# Substitutions in a minibinder against a peptidase M15A domain protein

The starting design is a helical minibinder of 69 residues that lies against the N-terminal end and neighboring helices of its target, a Peptidase M15A C-terminal domain-containing protein from Actinomadura sp. WMMB 499.

Target sequence: MRLEHEFVTNVLRSRDIEWRSTGNCSDREKPTCTSFSGLRWTTLEGLLRFADESGCRIVVTGGTERGHAPGPHSHYNGYKIDIAPNRCVDGEIEGYDREGVRGDGAKLYRSPQGGLYARESDHWDITYT

Starting design: QSSREKLIRVLRKLGPRFGINAEKVKSMSSSEFKEYKKVLKKLFKRYMPKEPGAPEFLAALDADDDDDD

Predicted starting complex, target first:
């Protein structure tokens, strides 16, 4: 199920989850924006579960906008969301099962709900399918 | 009235606050609509139970669960 941007932002606001973009915009077609248009429910629910279970302050920094790696389980196809790292978030994810290292060096962790959390240079890339 | 028409009426009142396009809901297939209702119920019941308007959404969503012919 694919969701609408404004709906997702209202869910995030209701849960006190912040979201930001480098360009202060939400146009899905611009890489510097942050968009949730076309985000899948399973991906949003994965984030909501993580927020509940961790109790961490969460800042979303990437959604469905262009500019991410292509593929079937891509950001653009609604499977991925990025969040900012912090001590709370890092500590929670690093307690998950370590699932190796991706070809670009990102450490991979697997949550009990099956989410894949990749540590990239300036964020966590979260994938739910 | 159908469960979809009842939900659309609520969405026209409250949907703009949530960014929900009631006309998209109107055009959904029956299977898409059933899944959409399940998602909204879970969201407002589990993740946003205190959100203003949640009781009205849940009432519209629950009242029509058993109307499948």
């Amino acid at each position: 199920m694919r969701l609408e941007h404004e709906f997702v932002t209202n869910v995030l606001r209701s849960r006190d989850i912040e979201w930001r973009s480098t360009g202060n915009c939400s146009d899905r077609e611009k890489p510097t924006c942050t968009s949730f248009s076309g985000l899948r429910w399973t991906t949003l629910e994965g984030l909501l579960r993580f927020a509940d279970e961790s109790g961490c302050r969460i800042v979303v920094t990437g959604g469905t906008e262009r500019g991410h790696a292509p593929g079937p389980h891509s950001h653009y196809n609604g499977y991925k969301i990025d969040i900012a790292p912090n001590r709370c978030v890092d500590g929670e994810i690093e307690g998950y099962d370590r699932e190796g290292v991706r070809g670009d060096g990102a450490k991979l962790y697997r949550s009990p709900q099956g989410g894949l959390y990749a540590r990239e240079s300036d964020h966590w890339d979260i994938t739910y399918t | 009235q159908s469960s979809r028409e009842k939900l659309i009426r609520v969405l026209r009142k409250l949907g703009p606050r949530f960014g929900i396009n009631a006309e998209k809901v109107k055009s959904m297939s029956s299977s898409e609509f059933k899944e959409y209702k399940k998602v909204l119920k879970k969201l407002f019941k589990r993740y946003m139970p205190k959100e203003p308007g949640a009781p009205e959404f849940l009432a519209a969503l629950d009242a029509d669960d058993d109307d499948d012919d």

Binder helix 3 covers a hydrophobic patch formed by target M1, F7, V11, W41 and L48. Around it, helix 1 hydrogen-bonds to target N10, helix 2 forms a salt bridge with target E4, and the loop after helix 3 reaches target S14.

All structures here are computed, and the effects on binding are estimates that no experiment has checked. Each design is made from the running best, initially the starting design, and compared with it.

## E35M/V39F

In binder helix 3, E35 grazes target M1, while V39 rests against target M1 and W41. What happens with methionine and phenylalanine in their places?

The design is inferior by the score. F39 adds target L3 and F7 to its contacts, and M35 finds no lasting partner. The ring may crowd the patch, but the two substitutions cannot be judged separately.

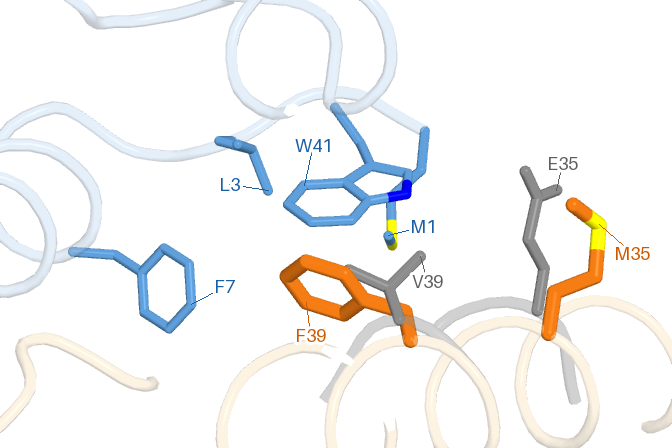
E35M/V39F near target M1, L3, F7 and W41, with old side chains in gray, new ones in orange and target residues in blue. Throughout, dashed lines are the polar contacts of just the one model drawn; the discussion ignores those that don't recur across predictions.

## F18V

F18, in binder helix 1, makes backbone hydrogen bonds with target F7 and N10. How does the smaller valine compare?

The predicted effect is negative. V18 retains the bond to N10, the F7 bond passes to binder G19, and helix 3 loses some packing. The aromatic ring may help position the binder's helices.

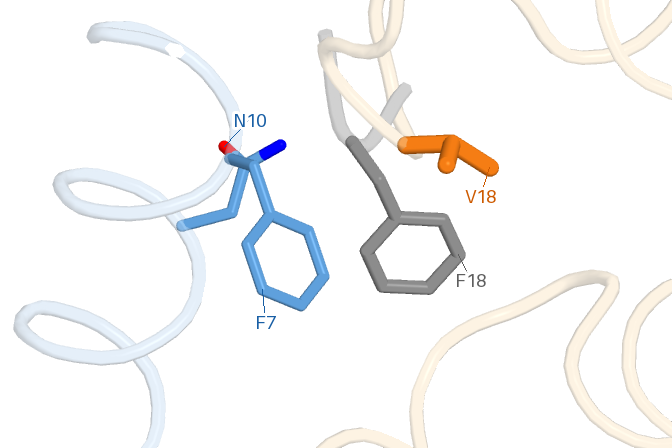
F18V beside target F7 and N10.

## I20T

Binder I20 leans on target F7 from the loop after helix 1. What does threonine do here?

By the score, this design is inferior. T20 only brushes target E4 and F7, and binder L43 loses target V11 and W41. A smaller, polar side chain probably covers the F7 ring less well.

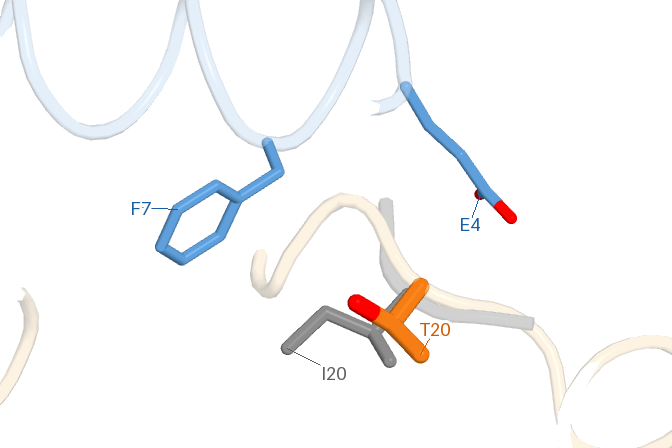
I20T with target E4 and F7.

## M48N

Just beyond helix 3, binder M48 lies against target V11 and S14. How does the design respond to asparagine?

The predicted effect is strongly negative, and the binder can no longer be placed reliably. A short amide is likely a poor replacement for methionine's flexible, nonpolar reach toward V11.

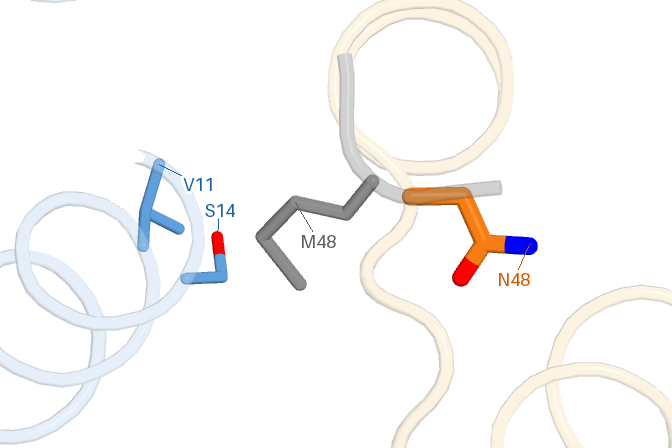
M48N with target V11 and S14.

## R17K

R17 in binder helix 1 bonds through its backbone to target N10. What follows from exchanging it for lysine?

The score is essentially unchanged, and R17 stays. K17 makes the same hydrogen bond, as expected for a contact that does not use the side chain.

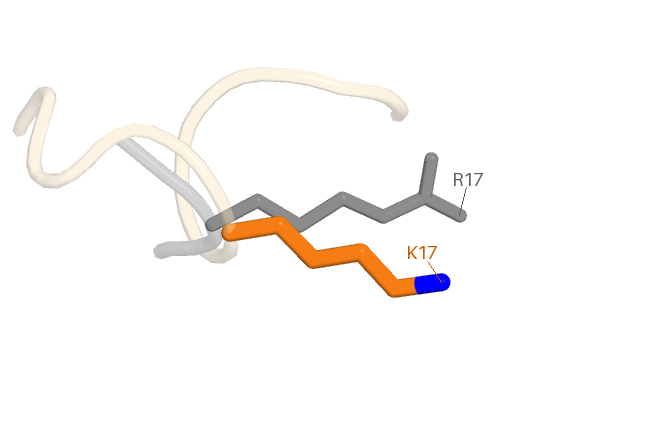
R17K, with no target residue near enough to draw.

## F18Y/M48K

Binder F18 makes backbone bonds to target F7 and N10, and binder M48 touches target V11 and S14. What comes of adding a hydroxyl to the first and a charge to the second?

The design is far inferior by the score and has no dependable pose. Given M48N, lost hydrophobic packing at position 48 is a plausible cause, although tyrosine may contribute.

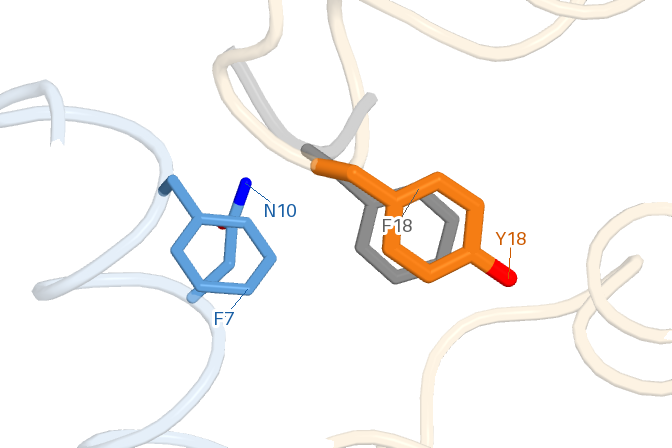
F18Y near target F7 and N10.

## L43Y

From binder helix 3, L43 nestles among target F7, V11 and W41. How does tyrosine fare there?

Its predicted effect is sharply negative, leaving the binder's placement uncertain. A space that suits leucine probably cannot hold a longer, rigid ring with a polar tip.

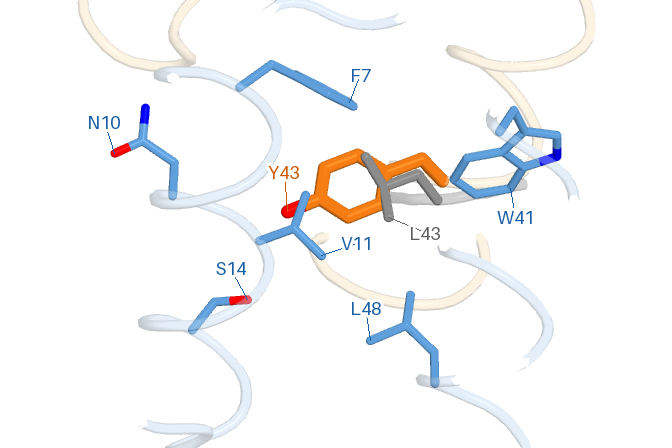
L43Y amid target F7, N10, V11, S14, W41 and L48.

## K24H

K24 in binder helix 2 lies along target E4 and forms a salt bridge with it. What does histidine change?

The predicted effect is about neutral, so K24 remains. H24 hardly reaches E4, which suggests that this salt bridge contributes little.

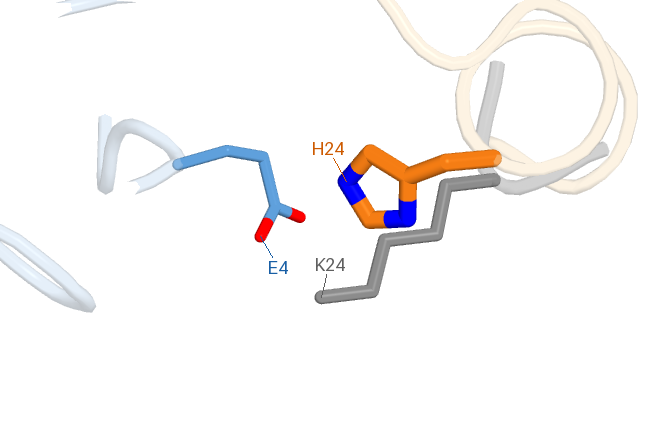
K24H beside target E4.

## G19D

Binder loop residue G19 skims target E4, E6, F7 and N10. What if it becomes aspartate?

The design scores about level with the running best and is not carried forward. D19 has no persistent target contact. Binder F18 loses its bond to target N10 while binder M48 gains target R15, changes that may offset each other.

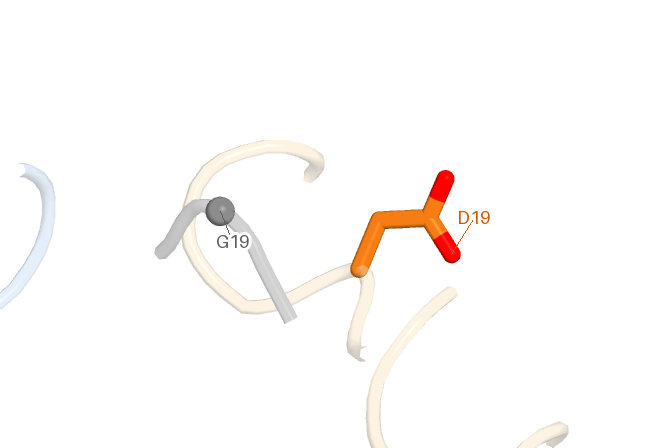
G19D, with the old binder overlaid on the new pose and no target residue close enough to show.

## V39D

Binder V39 sits against target M1 and W41. How does aspartate, similar in size but charged, compare?

It is far inferior by the score, and no convincing pose emerges. Burying a carboxylate against these nonpolar side chains would likely strip away its water with little compensation.

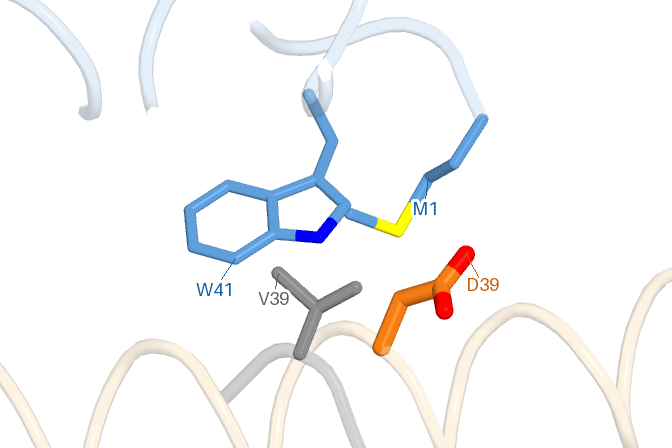
V39D with target M1 and W41.

## V39F/L40N

In binder helix 3, V39 meets target M1 and W41, and L40 meets target F7. What results from pairing phenylalanine with asparagine here?

The predicted effect is strongly negative, with no trustworthy placement. The earlier design containing F39 suffers less, which points to the loss of leucine against F7, though L40N is not tested alone.

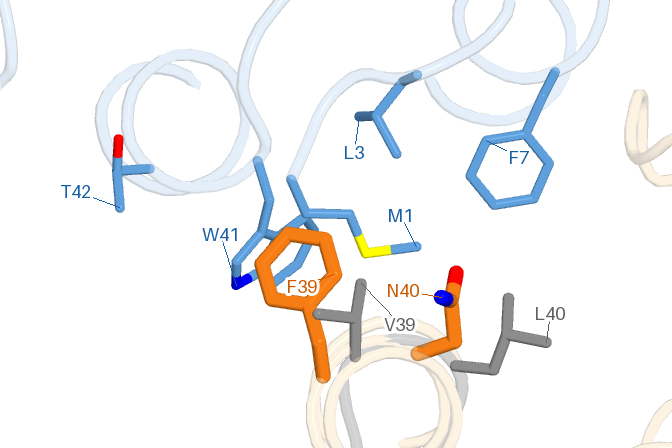
V39F/L40N laid onto the earlier design's pose, with target M1, L3, F7, W41 and T42.

## N21S/V39I

Binder loop residue N21 has no steady partner on the target, whereas V39 touches target M1 and W41. What do serine and isoleucine bring?

The design is superior by the score and becomes the running best. I39 keeps both contacts, and S21 makes a backbone hydrogen bond to target E4. Binder G19 bonds to the backbone of target F7, binder M28 reaches target M1, and binder K24 trades its salt bridge for a bond to the backbone of target R2. Isoleucine may fill the patch more snugly while serine lets the loop settle, but neither can take the credit alone.

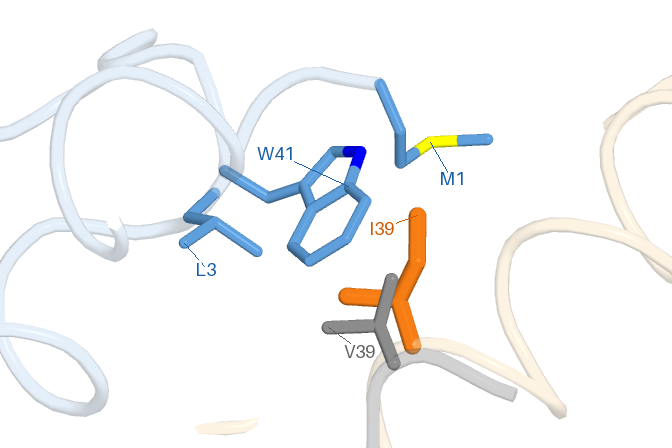
V39I with target M1, L3 and W41.

## V10A

V10 in binder helix 1 makes no lasting target contact. What is the effect of trimming it to alanine?

The design is inferior by the score to the new running best. A10 also stays off the target, yet the backbone bonds from binder G19 and S21 disappear, as does the salt bridge from binder R46 to target D52. Valine may support the interface through the binder's own fold.

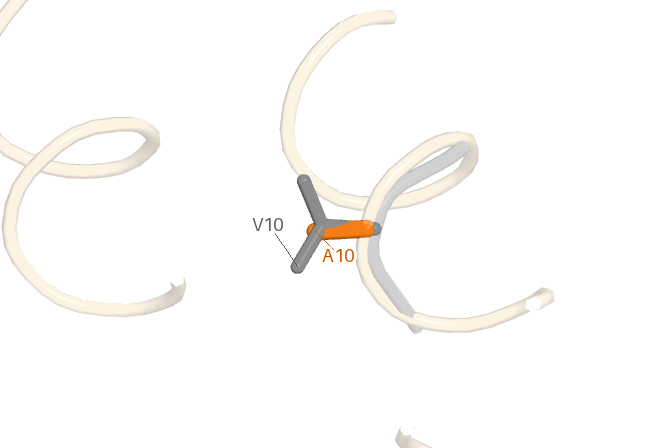
V10A, with the old binder superimposed on the new pose and no target residue within drawing range.

## I20H/K42W

Binder I20 rests on target F7, while K42 in helix 3 touches target W41 and pairs with target E45. How do histidine and tryptophan perform?

Together their predicted effect is strongly negative. H20 leaves F7 for target M1, L3 and E4 and bonds to the backbone of target R2, while W42 lies on target E45 and R49. Binder F18, G19 and K24 lose hydrogen bonds. As with I20T, uncovering F7 may be costly, although tryptophan could share the blame.

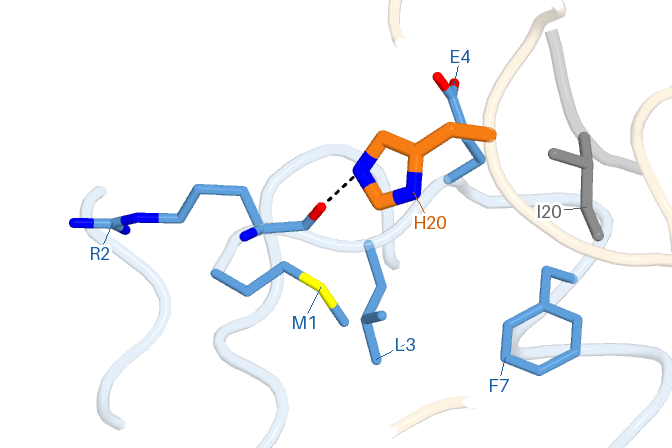
I20H among target M1, R2, L3, E4 and F7.

## Y36I

In the running best, Y36 of helix 3 contacts target M1 and hydrogen-bonds to target E4. What happens with isoleucine?

The predicted effect is negative. I36 still touches M1 but cannot make the E4 bond, and binder G19, S21 and K24 lose their hydrogen bonds too. Tyrosine may help align the target's N-terminal segment with the binder.

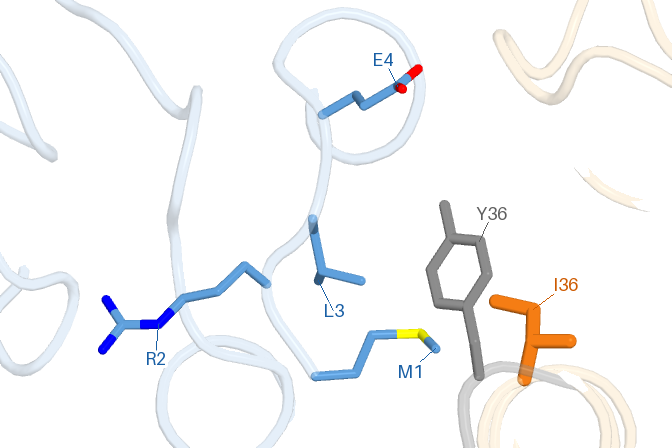
Y36I near target M1, R2, L3 and E4.

## K42F

Binder K42 lies against target W41 and forms a salt bridge with target E45. What does phenylalanine do in its place?

The predicted effect is positive, making this the running best. F42 gives up the salt bridge and stays on W41. Binder L43 regains target V11 and W41, and binder F44 reaches target F7. More continuous hydrophobic packing seems to outweigh the lost charge pair.

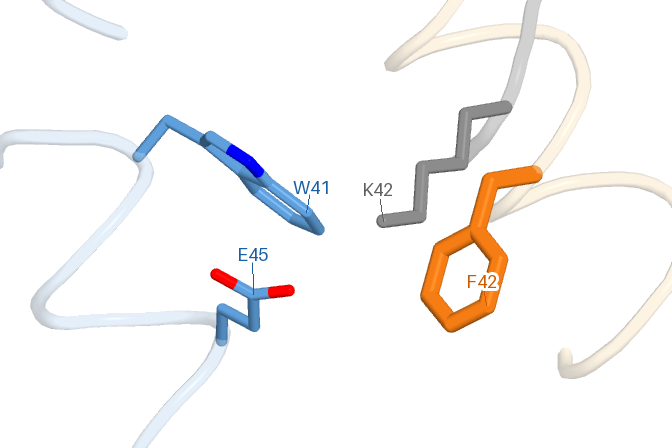
K42F with target W41 and E45.

## E5R

E5 in binder helix 1 has no regular contact with the target. What comes of reversing its charge?

The design is inferior by the score, so E5 stays. R5 finds no target partner either, while binder Y47 loses packing against target D52 and binder M48 against target F7. The contacts do not explain this distant effect.

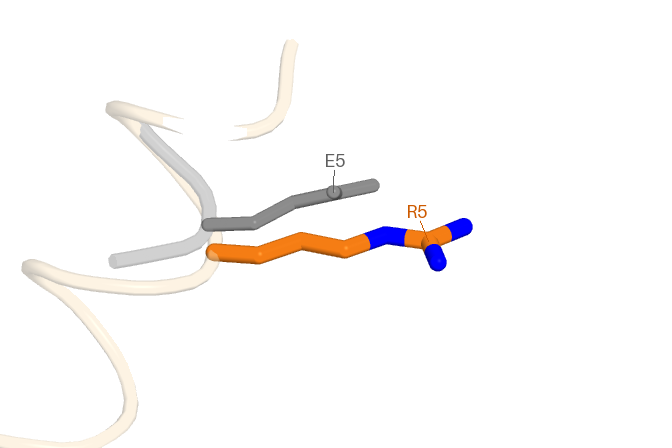
E5R, with no target residue close enough to appear.

## The final design: N21S/V39I/K42F

The overall best carries N21S/V39I/K42F. It is far superior to the starting design by the score, and its interface is predicted with confidence.

Final design: QSSREKLIRVLRKLGPRFGISAEKVKSMSSSEFKEYKKILKFLFKRYMPKEPGAPEFLAALDADDDDDD

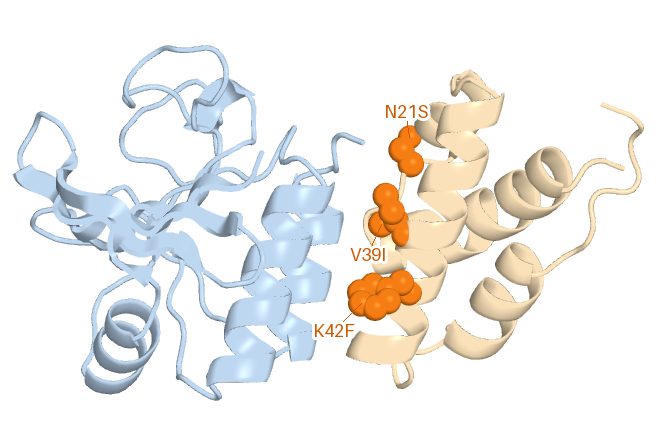
The whole final complex, with the target pale blue, the binder pale orange and the N21S/V39I/K42F side chains as orange spheres.

## What this target wants from a binder

The predictions favor well-fitted hydrophobic cover over target M1, F7, V11 and W41. Binder helix 3 supplies most of it, with aliphatic I39, L40 and L43 and aromatic F42 and F44. The loops add nonpolar I20 against target F7 and flexible M48 against target F7 and V11.

Around that core, the favored design makes backbone hydrogen bonds from binder F18, G19 and S21 to target N10, F7 and E4, while binder R46 and Y47 engage target D52. The predictions also favor keeping the binder's aromatic F18 and Y36, along with V10 away from the interface. Binder positions 17, 19 and 24 tolerate the substitutions tried, and salt bridges to target E4 and E45 appear dispensable.

For predicted binding, the main things to avoid are polar or charged side chains at binder positions 20, 39, 48 and probably 40, and bulky rings at 43 and possibly 39.